Designing a minibinder against a transcriptional regulator

The binder covered a face of β-strands and adjoining loops on the target, a transcriptional regulator. This surface mixed hydrophobic patches with charged side chains, many of them arginines. The 81-residue binder met it mainly through its third and fourth helices. Nothing was measured in a laboratory: all structures and outcomes were computed.

Target sequence: MKAALVIRRRVIFGDRDFAELVVWRVPEPVPPSAHRFKYRLVYIVDGVRVIGFDNERGKGDHRHDGGEETPYHFLGVDRLLDDFVAAVESWRRDHGKD

Starting binder: DLRNINLEEAREFIRQLREARENGELEEFLAAYGFDDPFDLMDFLFYIWDLFYSSGSIAYYLQFADEFRQAMEDIMEDIWQ

Each mutant was built on, and compared with, the current lead, meaning the best design up to that point. The starting binder was the first lead.

1. Swapping isoleucine 58 to glycine and arginine 69 to leucine, both in helix 4, gave a predicted poorer binder than the current lead. Ile58 had rested on the target's Asp15 to Phe18, whereas glycine, with no side chain, made no lasting contact. Leu69 removed a positive charge from beside target Arg8 and also reached Leu5, but any benefit apparently fell short of the loss at 58.

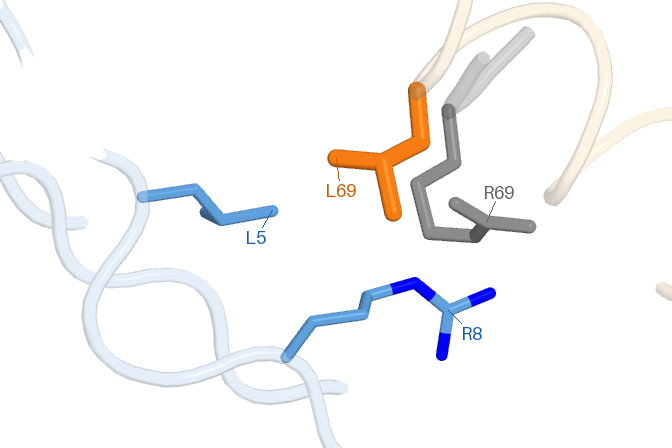
Arginine 69 to leucine near target Leu5 and Arg8, with the old side chain gray, the new one orange and target residues blue. The close-ups each come from a single predicted structure, whose polar contacts are dashed; the text goes by what most predictions agree on, which may be fewer bonds.

2. With arginine 69 to lysine and glutamate 73 to alanine, predicted affinity fell sharply. The model could not place this mutant reliably. Glu73, in helix 4, had formed a salt bridge with target Arg8 and leaned on Leu5 and Trp24. Alanine could not form that bridge, while lysine remained positive, a combination that plausibly suited Arg8 poorly.

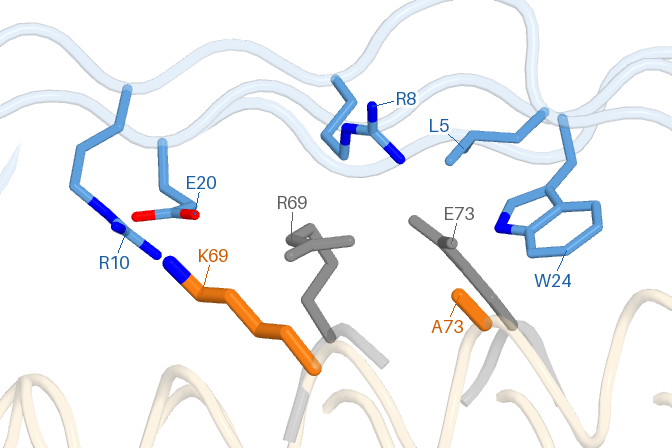
Arginine 69 to lysine and glutamate 73 to alanine, laid onto the earlier pose near target Leu5, Arg8 and Trp24.

3. Changing aspartate 37 to glutamate and aspartate 40 to asparagine was predicted to hurt binding badly. Again no dependable pose emerged. Asp37, in a loop, and Asp40, in helix 3, had both paired with target Arg57. Lengthening one acid and neutralizing the other may have disrupted this arrangement.

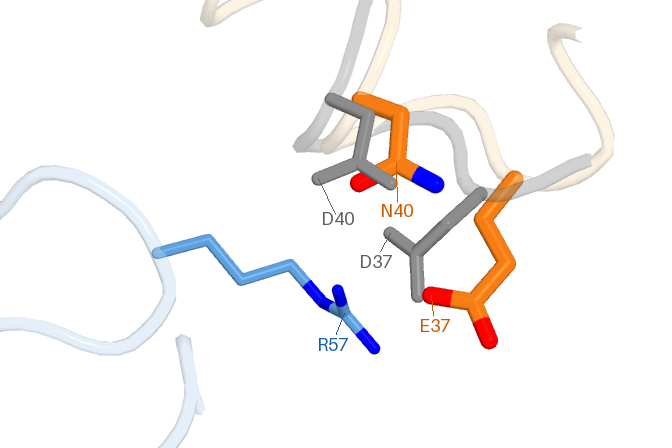
Aspartate 37 to glutamate and aspartate 40 to asparagine, laid onto the earlier pose beside target Arg57.

4. For tyrosine 53 to alanine with arginine 69 to glutamate, binding was expected to be stronger than the current lead's. In helix 3, Ala53 gave up most of the tyrosine's packing against target Phe18, Ile44 and Arg49. Glu69 replaced a like-charge encounter with salt bridges to target Arg8 and Arg10, although it lay near Glu20. The charge reversal offered the readier explanation, but neither swap was tested alone. Both were carried forward.

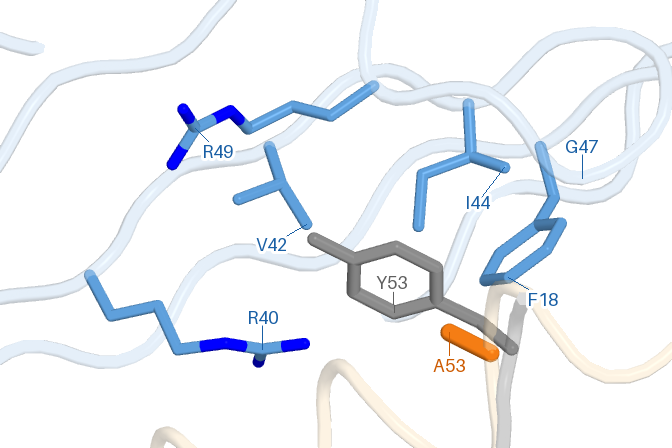
Tyrosine 53 to alanine near target Phe18, Ile44, Gly47 and Arg49.

5. Phenylalanine 46 to tyrosine with glycine 56 to alanine made a predicted poorer binder than the current lead. Phe46, in helix 3, had lain against target Val22, Lys38 and Arg40; tyrosine kept only Arg40, perhaps because its hydroxyl fitted poorly among the side chains. In the following loop, Ala56 lost the glycine's faint contact with target Gly47 and may have restricted the backbone.

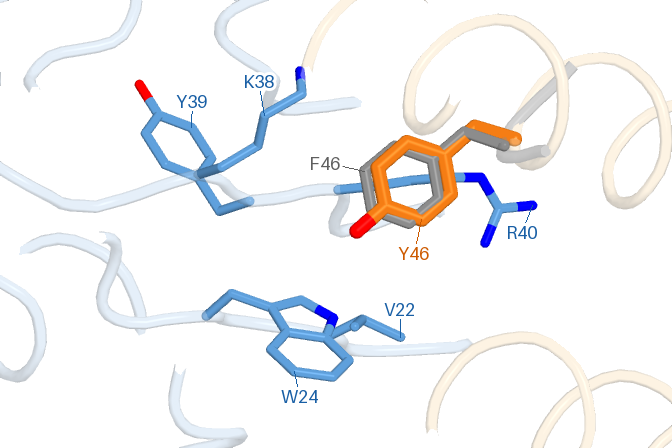
Phenylalanine 46 to tyrosine near target Val22, Lys38 and Arg40.

6. With isoleucine 58 to glutamine and methionine 76 to isoleucine, predicted affinity rose. Gln58 still packed against target Arg16 and Phe18, and added hydrogen bonds to the backbone of Gly14 and Asp17. An amide can both donate and accept such bonds, which probably suited this exposed backbone. Farther along helix 4, Ile76 preserved the methionine's hydrophobic contact with target Trp24. This mutant became the current lead.

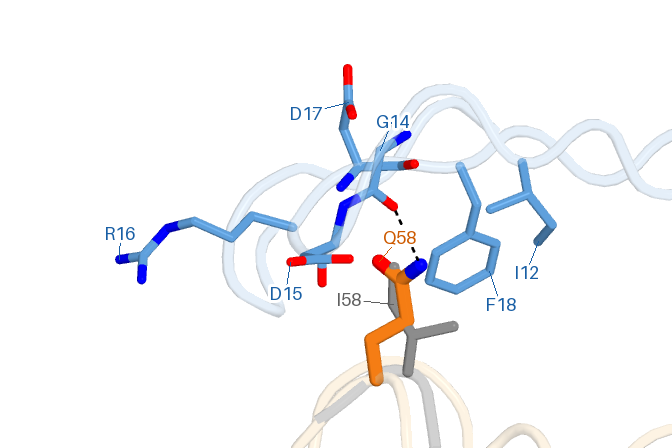
Isoleucine 58 to glutamine near target Gly14, Arg16, Asp17 and Phe18.

7. Changing glutamate 73 to glutamine and isoleucine 76 to arginine was predicted to hurt binding severely. Gln73 lost the salt bridge to target Arg8 and only grazed Leu5 and Trp24. Arg76 still met target Trp24, but substituted a flexible, charged side chain for a compact hydrophobic one. The binder's Glu77 also lost touch with that ring, suggesting that the whole patch had loosened.

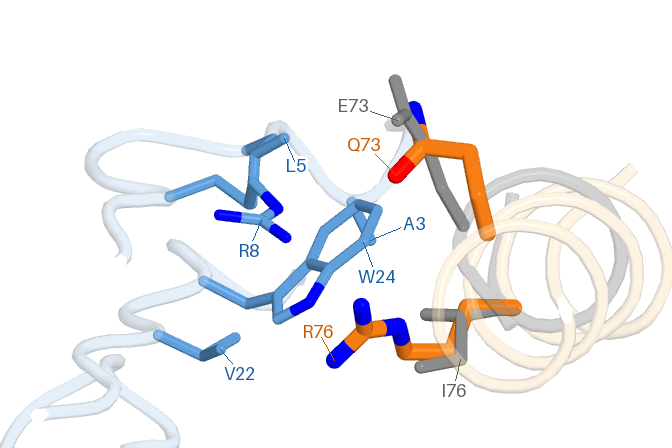
Glutamate 73 to glutamine and isoleucine 76 to arginine near target Leu5, Arg8 and Trp24.

8. For glutamate 69 to aspartate with tryptophan 80 to phenylalanine, binding was expected to be weaker than the current lead's. The shorter Asp69 kept the salt bridge to target Arg10 and the packing against Arg8. Near the end of helix 4, Phe80 retained the tryptophan's contacts with target Ala3 and Pro27 and added Val26. These contacts did not account for the decline.

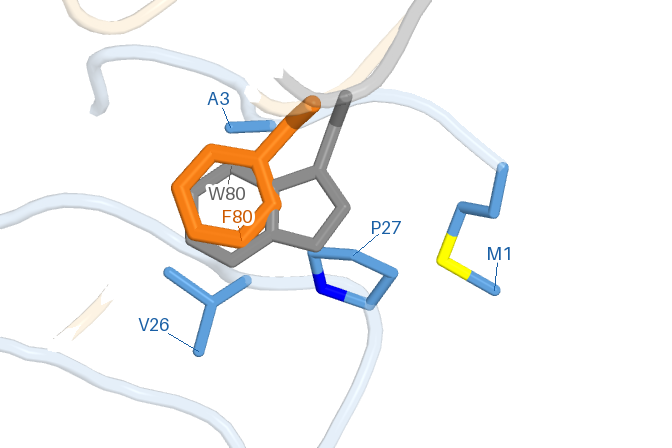
Tryptophan 80 to phenylalanine near target Ala3, Val26 and Pro27.

9. Serine 54 to glutamine with glutamate 73 to glutamine was predicted to bind on par with the current lead, which stayed in place. In helix 3, Gln54 extended the serine's contact with target Gly47 to Val48 and Arg49, hydrogen-bonding to the latter's backbone. Gln73 traded its salt bridge with target Arg8 for a hydrogen bond. Its tolerance here cast suspicion on Arg76 in mutant 7, unless Gln54 was masking a loss.

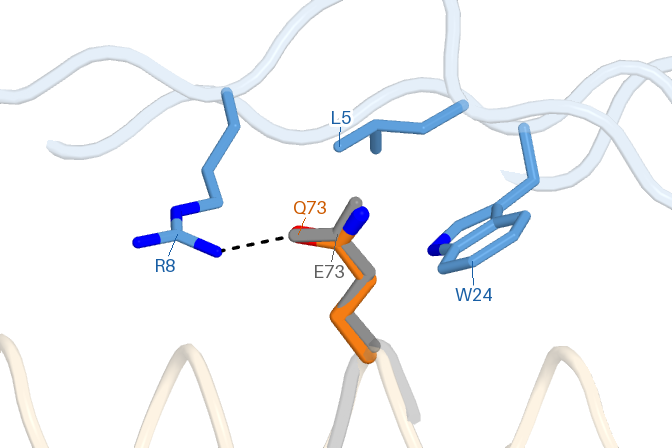
Glutamate 73 to glutamine near target Leu5, Arg8 and Trp24.

10. With aspartate 50 to serine and glutamine 58 to aspartate, predicted affinity dropped steeply. In helix 3, the salt bridge from Asp50 to target Arg40 gave way to a hydrogen bond from serine. Asp58 lost all the glutamine's stable contacts. It was shorter, could not donate hydrogen bonds, and may have been repelled by target Asp15 and Asp17.

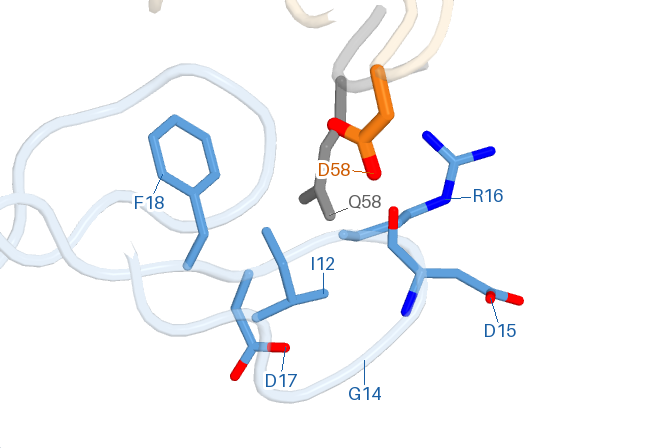
Glutamine 58 to aspartate near target Gly14, Asp15, Asp17 and Phe18.

11. Changing phenylalanine 39 to methionine and aspartate 50 to glutamate was predicted to hurt binding greatly. Phe39, in helix 3, had nestled against target Val26, the Glu28 to Pro31 loop, Lys38 and Arg57. Methionine reached only Val30 and Arg57, and the binder's Arg3 lost its salt bridge to target Glu56. Glu50 still paired with target Arg40, so the missing ring seemed the likelier cause, though the longer acid could have contributed.

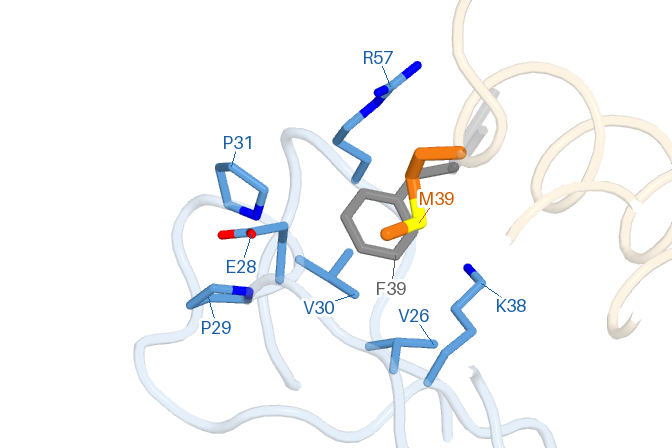
Phenylalanine 39 to methionine near target Val26, Pro29, Val30 and Arg57.

12. For alanine 71 to threonine with tryptophan 80 to phenylalanine, binding was expected to be stronger than the current lead's. Neither residue at 71, in helix 4, made steady contact with the target, and Phe80 met target Ala3 and Pro27 just as tryptophan had. The contacts left the gain unexplained. Both swaps were kept, and the result hinted that Asp69 had been the liability in mutant 8.

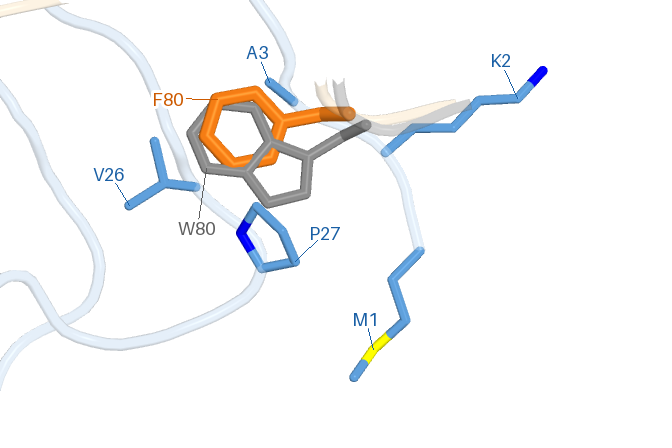
Tryptophan 80 to phenylalanine near target Ala3 and Pro27.

13. Serine 54 to alanine with glutamate 77 to arginine was predicted to be about as good a binder as the current lead. Ala54 merely brushed target Gly47, where serine had packed. Arg77, in helix 4, lay against target Trp24 as glutamate had, suggesting that this contact depended little on charge. Neither swap was retained.

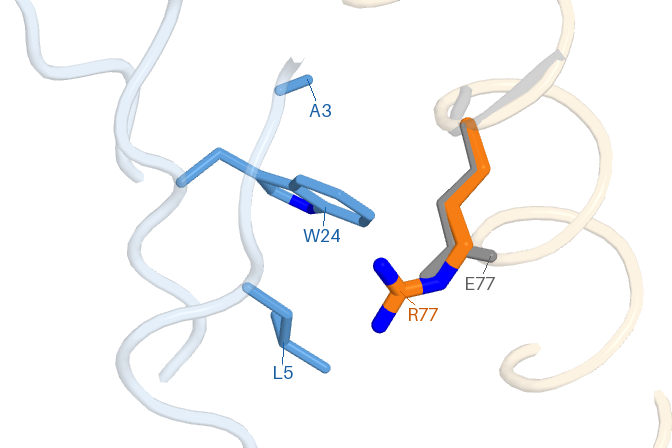
Glutamate 77 to arginine near target Trp24.

14. With glutamine 58 to glutamate and isoleucine 76 to glutamine, predicted affinity fell a long way. Glu58 lost the backbone hydrogen bonds to target Gly14 and Asp17 and touched only Ile12. Since glutamate matches glutamine in length, its charge or lack of a donor was the probable fault. Gln76 gained a hydrogen bond to the backbone of target Ala3, but put a polar group against Trp24, and the binder's Glu77 lost contact with that ring.

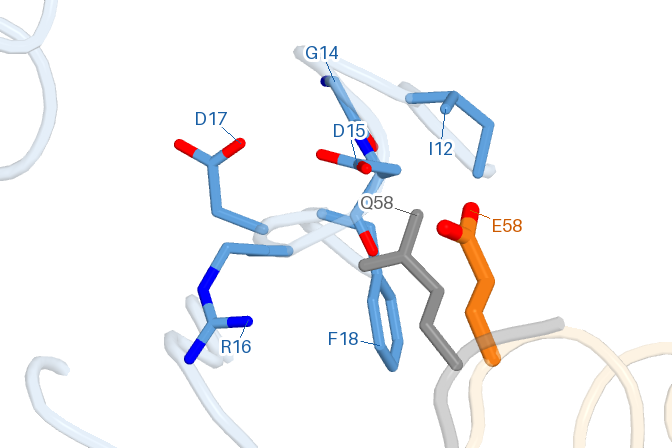
Glutamine 58 to glutamate near target Ile12, Gly14 and Asp17.

15. Changing aspartate 37 to histidine and tryptophan 49 to glutamine was predicted to be roughly neutral for binding. His37 stayed against target Arg57 without the salt bridge. In helix 3, Gln49 gave up the tryptophan's packing on target Glu20 and Val22, but kept the hydrogen bond to Glu20 and added one to Arg40. Polar bonding may have offset the lost bulk. The current lead was unchanged.

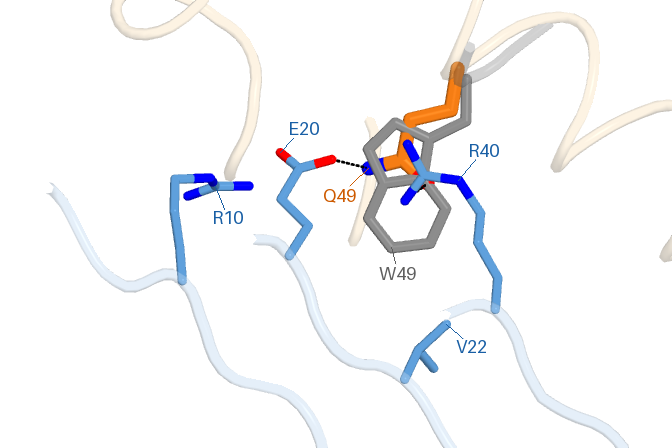
Tryptophan 49 to glutamine near target Glu20, Val22 and Arg40.

16. For aspartate 37 to phenylalanine with aspartate 50 to asparagine, binding was expected to be far weaker than the current lead's. No reliable complex was obtained. The swaps removed the charges that had paired with target Arg57 and Arg40, respectively. Because the previous mutant had tolerated an uncharged residue at 37, the loss of Asp50 seemed more suspect, although the bulky phenylalanine could not be excluded.

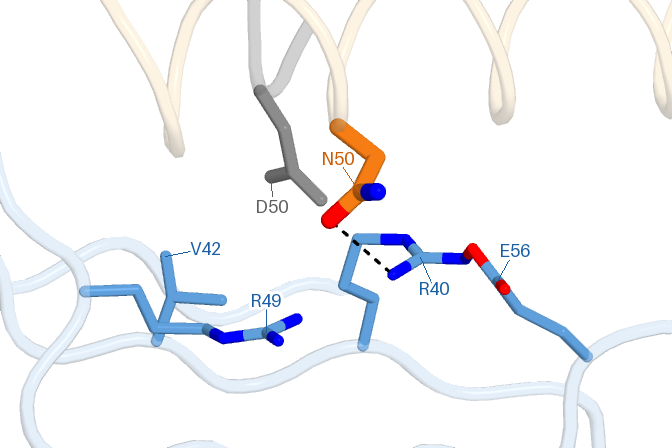
Aspartate 50 to asparagine near target Arg40, Val42 and Arg49.

17. Aspartate 43 to lysine with serine 54 to glycine gave a predicted binder much poorer than the current lead. Its position on the target was uncertain. Asp43, in helix 3, had formed a salt bridge with target Lys38 and a hydrogen bond to the backbone of Arg57, despite lying near Glu56. Lysine would face the positive Lys38 instead. Position 54 had tolerated other swaps, which pointed to the charge reversal, though glycine might also have destabilized the helix.

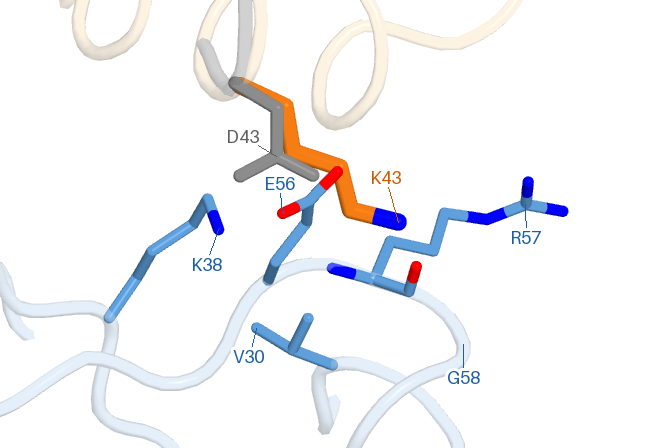
Aspartate 43 to lysine, laid onto the earlier pose near target Lys38, Glu56 and Arg57.

18. With aspartate 37 to histidine and glutamine 58 to arginine, predicted affinity fell. His37 again lacked the salt bridge to target Arg57, but hydrogen-bonded to Glu28. Arg58 bonded to the backbone of target Gly14, Asp15 and Asp17, yet lost the packing against Arg16, while the binder's Leu62 lost contact with target Ile12. As His37 had been tolerated in mutant 15, the larger arginine may have fitted less well despite its hydrogen bonds.

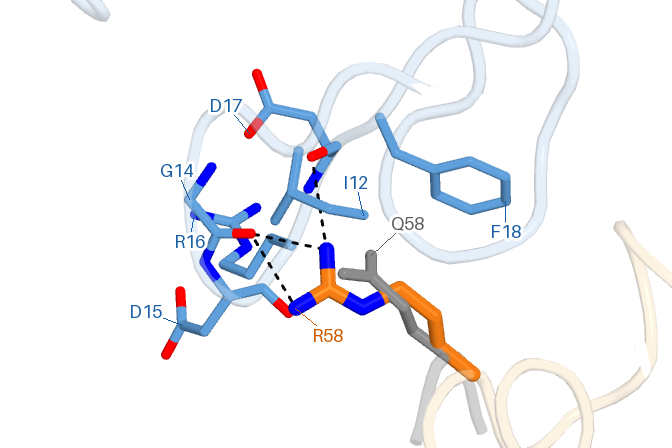
Glutamine 58 to arginine near target Gly14, Asp15, Asp17 and Phe18.

The best design overall was mutant 12, which carried Ala53, Gln58, Glu69, Thr71, Ile76 and Phe80. It was predicted to bind far better than the starting design, with a confidently modelled interface.

Final binder: DLRNINLEEAREFIRQLREARENGELEEFLAAYGFDDPFDLMDFLFYIWDLFASSGSQAYYLQFADEFEQTMEDIIEDIFQ

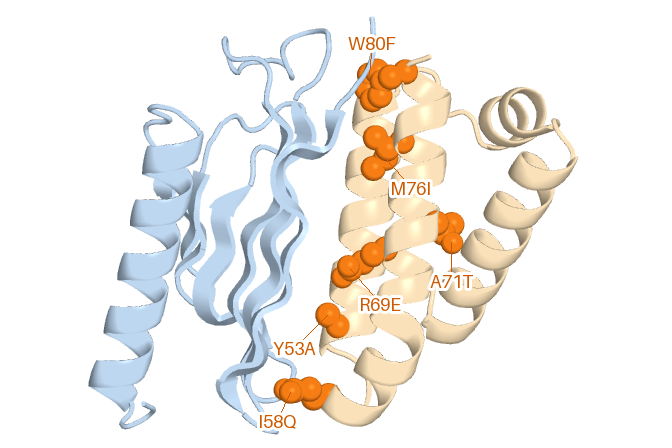
The final complex, with the target pale blue, the binder pale orange and side chains that differ from the start as orange spheres.

Because swaps came in pairs, preferences at single positions remained inferences. The predictions favored acidic binder residues opposite the target's basic ones: Asp40 at Arg57, Asp43 at Lys38, Asp50 at Arg40, and Glu69, with the untested Asp66, at Arg8 and Arg10. Length appeared to matter too, since neither glutamate at 50 nor aspartate at 69 featured in an improvement.

They also favored hydrophobic packing between these charges: Phe39 against the target loop around Pro29, Phe46 over Val22, Ile76 on Trp24, and an aromatic ring at 80 beside Ala3 and Pro27. At binder position 58 they preferred glutamine, a neutral amide able to bond to the target backbone at Gly14 and Asp17. Binder positions 49, 53, 54 and 77 looked more forgiving, and 37 and 73 could accept histidine and glutamine in some combinations.

On these predictions, a binder should avoid positive charge at 43 or 69, glycine or a charged residue at 58, polar side chains at 76, and the replacement of Phe39, Phe46 or Asp50.